The target was CutA, a small protein known as a divalent-cation tolerance protein. The site bound by the nanobody centred on the end of a helix and the loop after it, flanked by charged and aromatic side chains from nearby strands. All structures and changes in binding described here came from computation, not from experiment.

Target sequence: MAYITIYSTYPNIKDAKKIATILLDKHLIACANFFPIESMYHRKGKTETAKEIVALYKTQKKHRKTIQKEIIQYHSYEIPCIIKLDMEANPSYQERITKETI

Starting nanobody: QVQLQESGGGLVQAGDSLRLSCAASGRTFSRLVMGWFRQAPGKEREFVAGINWNGVITHYADFVKGRFTISRDNVKNTVYLQMNSLKPEDTAVYYCAAGDVRSIYDIATEVDYWGQGTQVTVSS

Folding the sequences together gives this model.
């Protein structure tokens, strides 16, 4: 059984919580963690900065594609980042992830 | 380049409904966030509503929430504003707007393309 964290970014906490709620209600993730970041990137030929919210979703690898589809459908960005990170957690926490995301 | 042309404005009575249309020409309509703004006489242009590139996500100014609905048709390259329960204070020139923006919320302050405007007049 493989476990992953999905890293995704949002323009604000309200958007991040909206998508996390959809994913939790569908039992696709066990939890979401949020933290603020400052981002730098190129756009329209310039370096831009923006304040964003990272969401970390703890889930099973088997749900990755379904989660990606849900995020893309509801995301306010044209091209959202949705990054899979392979992970290993303490066994009791992994058991919780499995129970919450059947 | 994107060109925007509004239609559907006119004179109506308070309580009436009106549907505005905005036809877009140019290649990249489906990659743009679309929006509506309005400008009443002697006031600054203000954001009314925005819609993301695929039409799933909308954002409304507080004063029009519940009465107006924005939608888009990416096959016809058209964005709409359905205005219900119109009030005299809704009297304004309504402008279609488009932006190559990262987030739907940015259309309120970062507009790349404007339409010519269509007059909506709501009488008592």
């Amino acid at each position: 059984m493989a476990y992953i964290t999905i890293y995704s970014t949002y323009p604000n906490i309200k958007d991040a919580k909206k998508i996390a709620t959809i994913l939790l209600d569908k039992h696709l993730i066990a939890c979401a963690n949020f933290f603020p970041i400052e981002s730098m990137y190129h756009r329209k030929g310039k370096t831009e900065t923006a304040k964003e919210i990272v969401a970390l979703y703890k889930t099973q690898k088997k749900h990755r594609k379904t989660i990606q589809k849900e995020i893309i459908q509801y995301h306010s960005y044209e091209i959202p980042c949705i990054i899979k990170l392979d992970m290993e957690a303490n066994p009791s926490y992994q058991e919780r992830i499995t129970k919450e995301t059947i | 380049q994107v060109q925007l042309q509004e239609s559907g404005g006119g004179l109506v009575q308070a309580g009436d409904s009106l549907r505005l249309s905005c036809a877009a020409s140019g290649r990249t309509f489906s990659r743009l966030v679309m929006g509506w703004f309005r400008q009443a006489p002697g006031k600054e242009r203000e954001f009314v509503a925005g819609i993301n590139w695929n039409g799933v996500i909308t954002h409304y100014a507080d004063f029009v929430k519940g009465r107006f609905t924005i939608s888009r048709d990416n096959v016809k390259n058209t964005v709409y504003l359905q205005m219900n329960s119109l009030k005299p204070e809704d009297t304004a020139v309504y402008y279609c707007a488009a932006g190559d923006v990262r987030s739907i919320y940015d259309i309120a302050t970062e507009v790349d393309y404007w339409g010519q405007g269509t007059q909506v007049t709501v009488s008592s």

Residues are numbered sequentially along each chain, not by an antibody scheme. At the start, the nanobody's CDR1 and CDR2 met the target's Tyr74, His75 and Glu78, while CDR3 spread from Asp15 across Ser76 and Tyr77 to Arg43 and Lys44. Each design was made from, and compared with, the best one so far, called the template.

The first edit was Asn52 to Arg in CDR2, where the asparagine only grazed the target's His75. Predicted binding was much stronger, and this design became the template. The arginine hydrogen-bonded to the backbone of the target's Ile72, Gln73, His75 and Tyr77 and formed a salt bridge with Glu78, which lost its bridge to the nanobody's Arg31. The end of a helix exposes carbonyl oxygens, and a long, positive side chain with several hydrogen-bond donors probably suited them well.

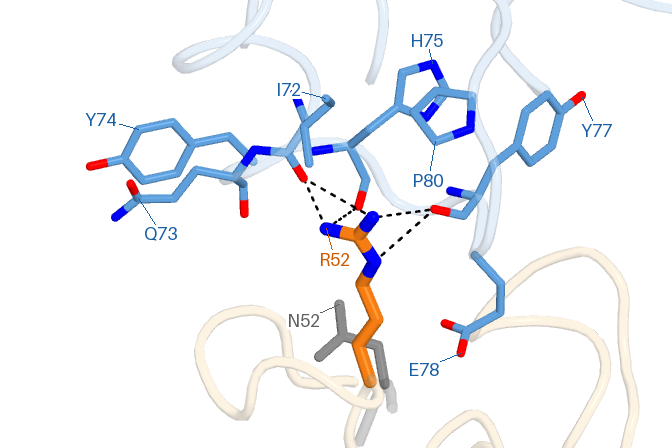
Asn52 to Arg beside the target's Ile72 to His75, Tyr77 and Glu78, with the old side chain gray, the new one orange and target residues blue. In every panel, a dashed line is a polar contact in that particular model; a bond that most other predictions lack is treated as absent in the text.

Tyr105 to Leu changed a CDR3 residue that lay against the target's Pro11, Asp15 and Ser76 and hydrogen-bonded to Asp15. Predicted affinity fell sharply. Leucine kept no stable contact with the target, probably because it lacked both the reach of the ring and its hydroxyl.

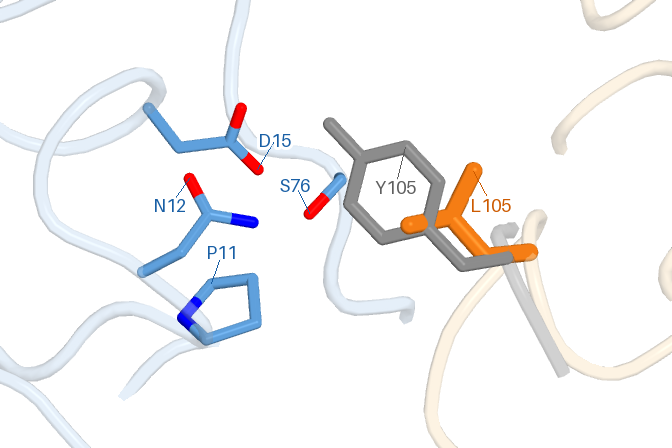
Tyr105 to Leu, with the target's Pro11, Asn12, Asp15 and Ser76.

The next design combined Arg52 to Ser with Ile57 to Glu. The arginine held its backbone hydrogen bonds and salt bridge, and the isoleucine rested on the target's Tyr74. The pair was predicted to bind worse. Glu57 still touched Tyr74 and gained a salt bridge with the target's Lys18, but Ser52 made no lasting contact. Losing the arginine's network was the likely cost, although the edits were not tested separately.

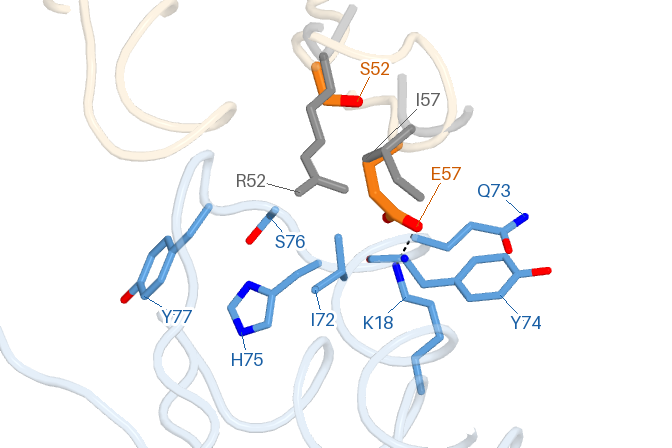
Arg52 to Ser and Ile57 to Glu, with the target's Lys18 and Ile72 to Tyr77.

Val101 in CDR3, which only brushed the target's Arg43 and Glu78, was changed to Leu. Predicted binding stayed about the same, and the template was kept. Leucine was just as loosely engaged, so its extra carbon apparently found little to pack against.

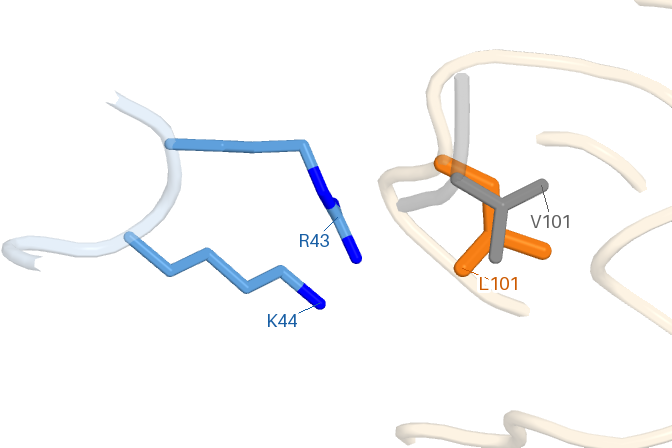
Val101 to Leu near the target's Arg43 and Lys44.

Arg102 to Lys altered a busier CDR3 position. The arginine lay against the target's Tyr41 and Tyr77, hydrogen-bonded to Tyr41, formed a salt bridge with Glu52 and made a backbone hydrogen bond with Glu78. The edit was predicted to be harmless but no improvement, so arginine stayed. Lysine reproduced all of these contacts, suggesting that a long aliphatic stem with a positive tip was sufficient.

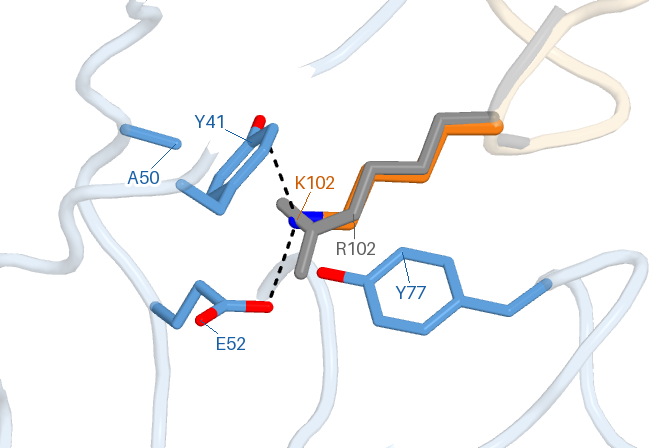
Arg102 to Lys among the target's Tyr41, Ala50, Glu52 and Tyr77.

In CDR1, Arg31 to Asn replaced a residue that now had only marginal contact with the target's Glu78. Predicted affinity hardly moved, and the edit was not kept. Asparagine was equally peripheral. With the nanobody's Arg52 pairing with that glutamate, the charge at position 31 seemed dispensable.

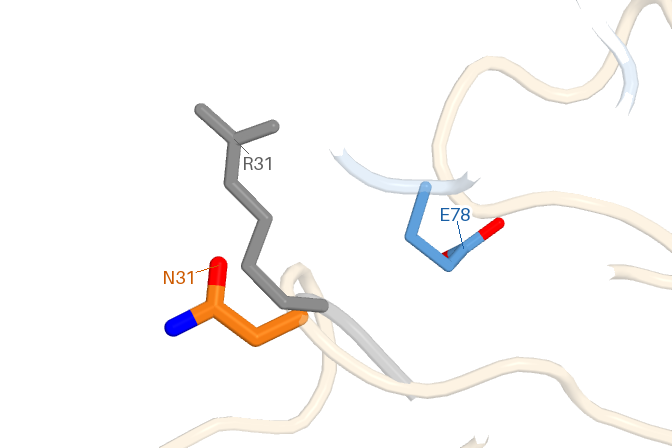
Arg31 to Asn, with the target's Glu78.

Trp53 to Asn changed a CDR2 residue that leaned on the target's Glu78 and hydrogen-bonded to its backbone. This design was predicted to bind far worse. It could not be placed on the target with confidence, so there were no reliable contacts to explain why asparagine fared so poorly.

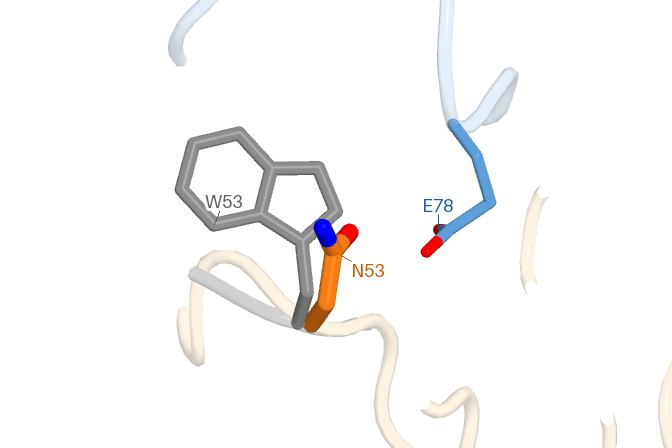
Trp53 to Asn laid onto the template's pose, beside the target's Glu78.

Val56 to Tyr was then paired with Arg102 to Trp. The valine sat against the target's Gln73 and Tyr74, while the arginine ran past Tyr41 and Tyr77 to the target's Glu52. Predicted binding was much weaker, and no dependable pose emerged. Crowding by either ring, or loss of the positive charge, could have been responsible.

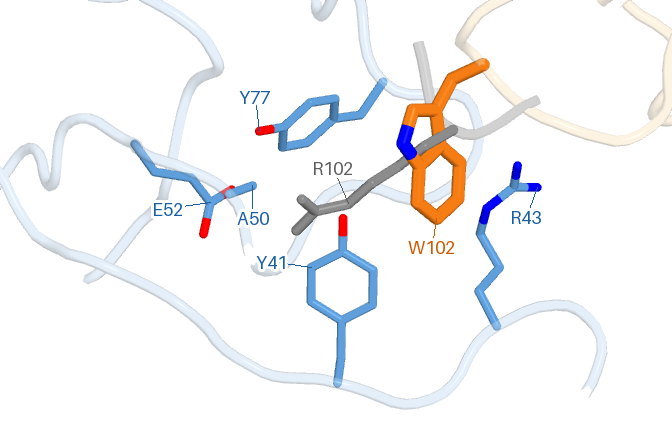
Arg102 to Trp laid onto the template's pose, among the target's Tyr41, Arg43, Ala50, Glu52 and Tyr77.

Tyr105 to Phe removed just the hydroxyl with which the tyrosine hydrogen-bonded to the target's Asp15. The edit was predicted to be harmful, though less so than leucine. Phenylalanine still touched the target's Ser76 but lost Pro11 and Asp15. The ring apparently contributed on its own, with the hydroxyl anchoring it in place.

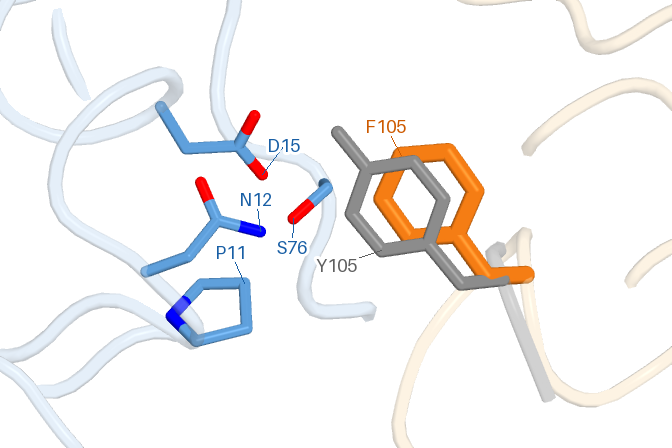
Tyr105 to Phe, with the target's Pro11, Asn12, Asp15 and Ser76.

Another design made two edits, Ile57 to Val and Ile104 to Val. Ile57 rested on the target's Tyr74, and Ile104 lay against Ser76 and shared a backbone hydrogen bond with it. Predicted affinity rose, and both valines passed into the new template. They made the same contacts as the isoleucines, so the contacts did not explain the gain, and neither edit could be credited alone.

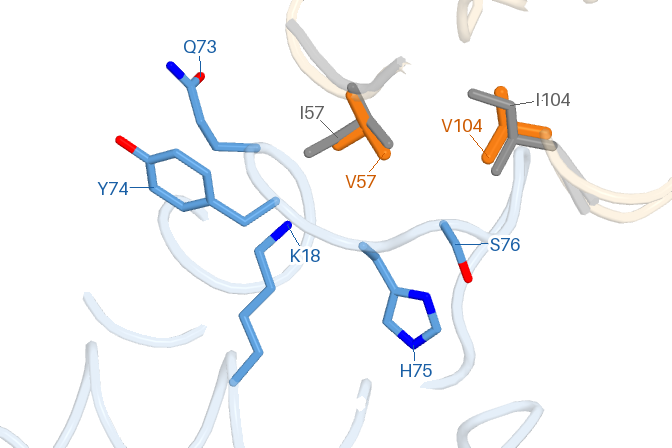
Ile57 to Val and Ile104 to Val, with the target's Lys18 and Gln73 to Ser76.

Arg52 to His came together with Ser103 to Pro. The arginine was bonded to the target's helix end and Glu78, and the serine touched Tyr77. The design was predicted to bind much worse and had no trustworthy pose. Histidine is shorter than arginine and mostly uncharged, while proline could have distorted CDR3, so either edit was a plausible cause.

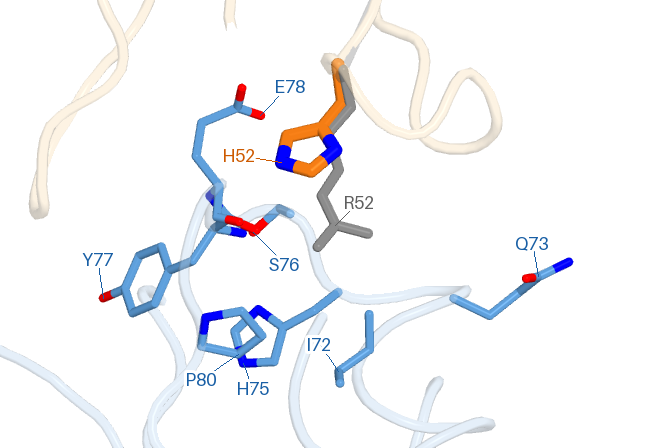
Arg52 to His laid onto the template's pose, with the target's Ile72, Gln73 and His75 to Glu78.

Val33 in CDR1, which sat against the target's Glu78, was changed to Thr. Predicted binding was essentially unchanged, so valine remained. The similarly shaped threonine hydrogen-bonded to Glu78, but that bond may only have repaid the cost of taking its hydroxyl out of water.

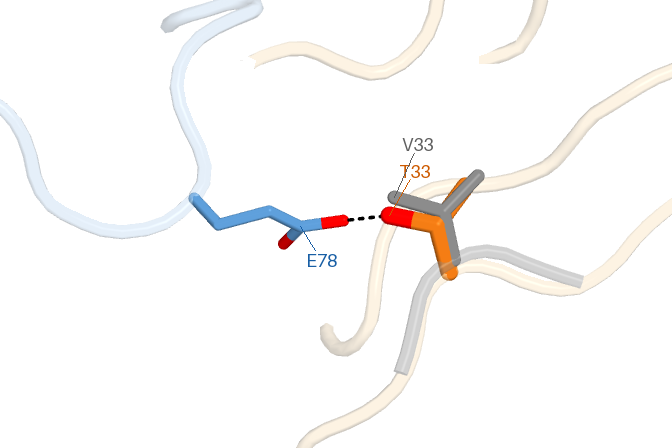
Val33 to Thr beside the target's Glu78.

Val56 to His and Arg102 to Asn revisited the valine on the target's Gln73 and Tyr74 and the arginine spanning Tyr41, Tyr77 and Glu52. Predicted affinity fell steeply. His56 touched only Gln73, and Asn102 kept only the backbone hydrogen bond with the target's Glu78. The lost salt bridge and tyrosine contacts offered a likely explanation, though the histidine may have shared the blame.

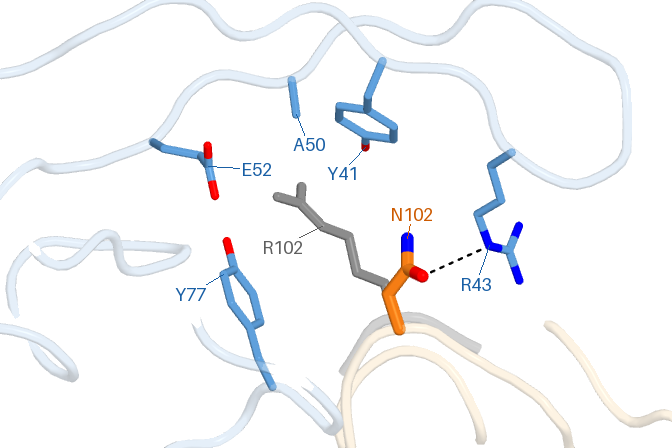
Arg102 to Asn among the target's Tyr41, Arg43, Ala50, Glu52 and Tyr77.

Val104 to Leu lengthened the side chain at a residue that both packed against the target's Ser76 and bonded to its backbone. Predicted binding was weaker. Leucine preserved the hydrogen bond but lost the packing. Valine and isoleucine both branch at the first side-chain carbon, and that shape probably fitted this spot better.

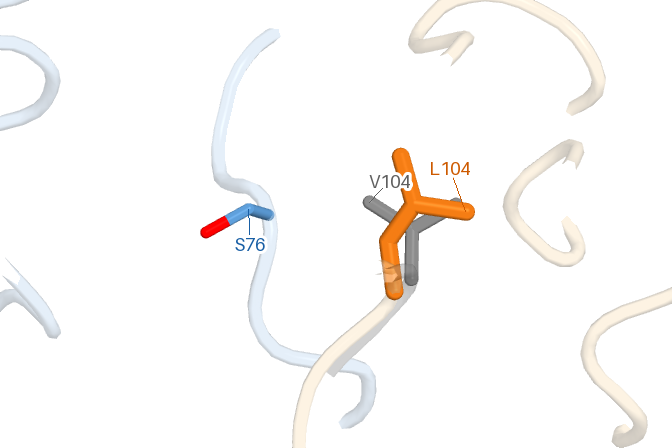
Val104 to Leu, with the target's Ser76.

Asn54 to Val replaced a CDR2 residue that hydrogen-bonded to the backbone of the target's Gln73. The edit was predicted to be neutral and was not carried forward. Val54 only skimmed the target's Ile72 and Glu78, but the nanobody's Val56 gained a backbone hydrogen bond with Gln73. Several neighbouring contacts also shifted, and the gains and losses may have balanced.

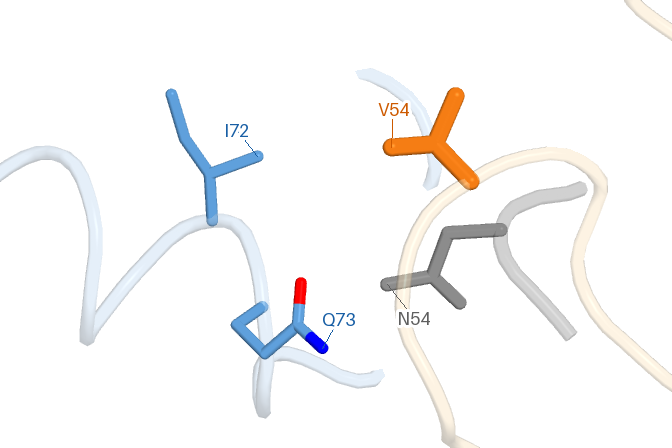
Asn54 to Val near the target's Ile72 and Gln73.

Trp53 to Arg was combined with Glu110 to Thr. The tryptophan contacted the target's Ile72 and Glu78, and the CDR3 glutamate formed salt bridges with Arg43 and Lys44. Predicted binding was far weaker, with no convincing placement on the target. Removing those bridges, or adding a positive charge beside the nanobody's Arg52, might each have been costly.

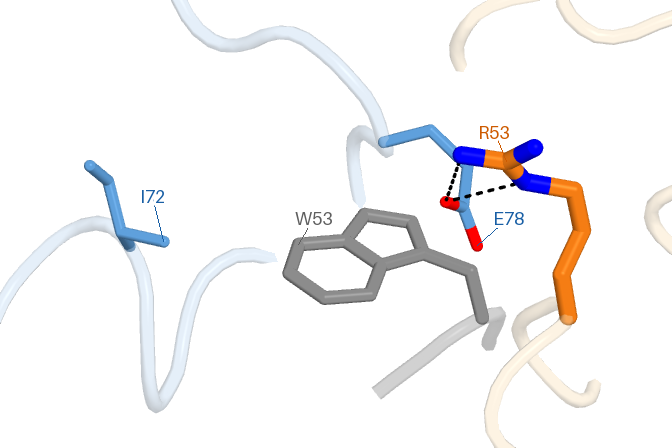
Trp53 to Arg, with the target's Ile72 and Glu78.

Val56 to Ile added a carbon to the side chain lying on the target's Gln73 and Tyr74. This design was predicted to bind about as well as the template, which was retained. Isoleucine touched the same residues, suggesting room for the extra carbon but little benefit from it.

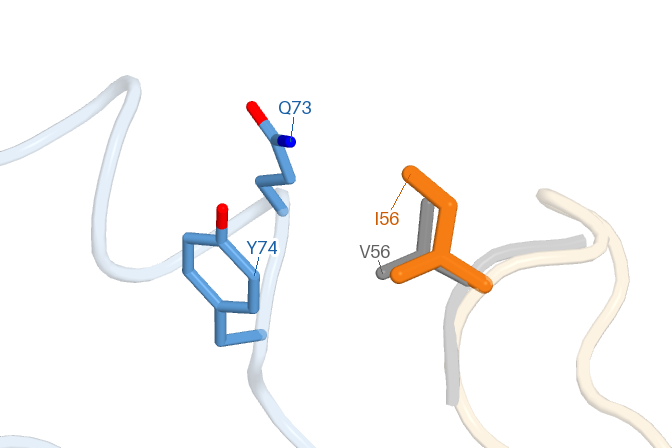
Val56 to Ile beside the target's Gln73 and Tyr74.

Trp53 to Thr replaced the large ring that lay on the target's Ile72 and Glu78 and hydrogen-bonded to the Glu78 backbone. The edit was predicted to be helpful and was kept. Threonine lost Ile72 but packed against Glu78 and hydrogen-bonded to it through both backbone and side chain. The nanobody's Arg52 also settled against the target's Ser76, Tyr77 and Glu78, while giving up its bond to Gln73 and its packing on His75. Since asparagine had fared so badly here, the gain probably reflected threonine's branched shape and well-placed hydroxyl rather than small size or polarity alone.

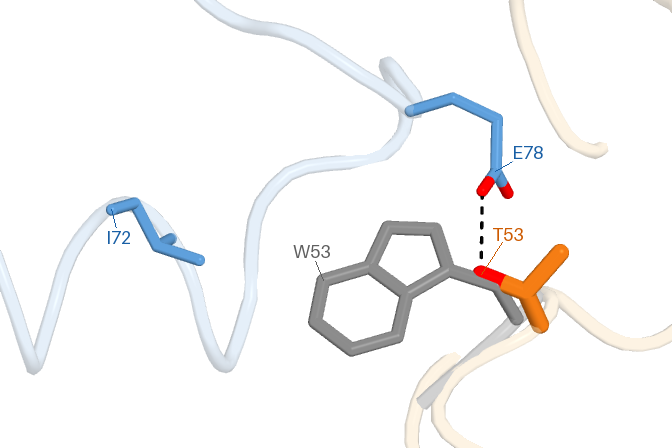
Trp53 to Thr, with the target's Ile72 and Glu78.

That design was the best overall, carrying Asn52 to Arg, Trp53 to Thr, Ile57 to Val and Ile104 to Val. Its modelled interface was confident, and it was predicted to bind far better than the starting nanobody.

Final nanobody: QVQLQESGGGLVQAGDSLRLSCAASGRTFSRLVMGWFRQAPGKEREFVAGIRTNGVVTHYADFVKGRFTISRDNVKNTVYLQMNSLKPEDTAVYYCAAGDVRSVYDIATEVDYWGQGTQVTVSS

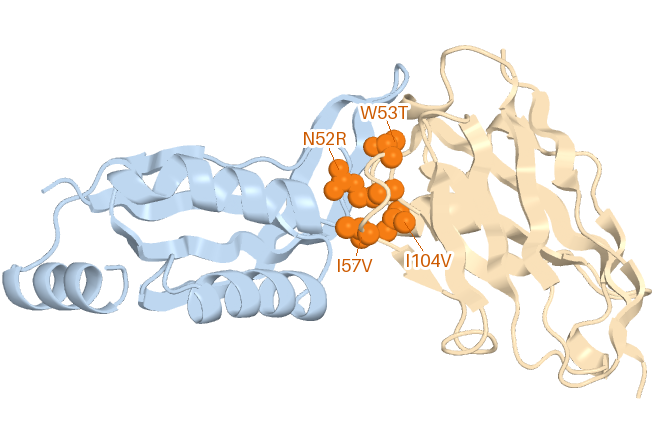
The final complex, with the target pale blue, the nanobody pale orange and the side chains that differ from the start as orange spheres.

Against this site, the predictions favored an interface carried by nanobody positions 52, 53, 102 and 105. Position 52 did best with arginine, which reached the target's helix-end backbone and Glu78, and position 53 with threonine bonded to the same glutamate. Position 102 suited a long positive side chain, arginine or lysine, passing the target's Tyr41 and Tyr77 to reach Glu52. Position 105 called for tyrosine, with its hydroxyl on the target's Asp15. Compact, branched hydrophobic residues suited positions 56, 57 and 104. The nanobody's Glu110 and Asp112 complemented the target's Arg43 and Lys44 to opposite degrees of reach, the first bridging both and the second only Lys44, though neither was tested alone. Positions 31, 33, 54 and 101 tolerated the edits tried without gain.

The predictions argued against asparagine at 53, leucine at 104, and leucine or phenylalanine at 105. Designs that removed the long positive side chain at 52 or 102, or put an aromatic ring at 56, were also predicted to bind worse, although each carried a second edit.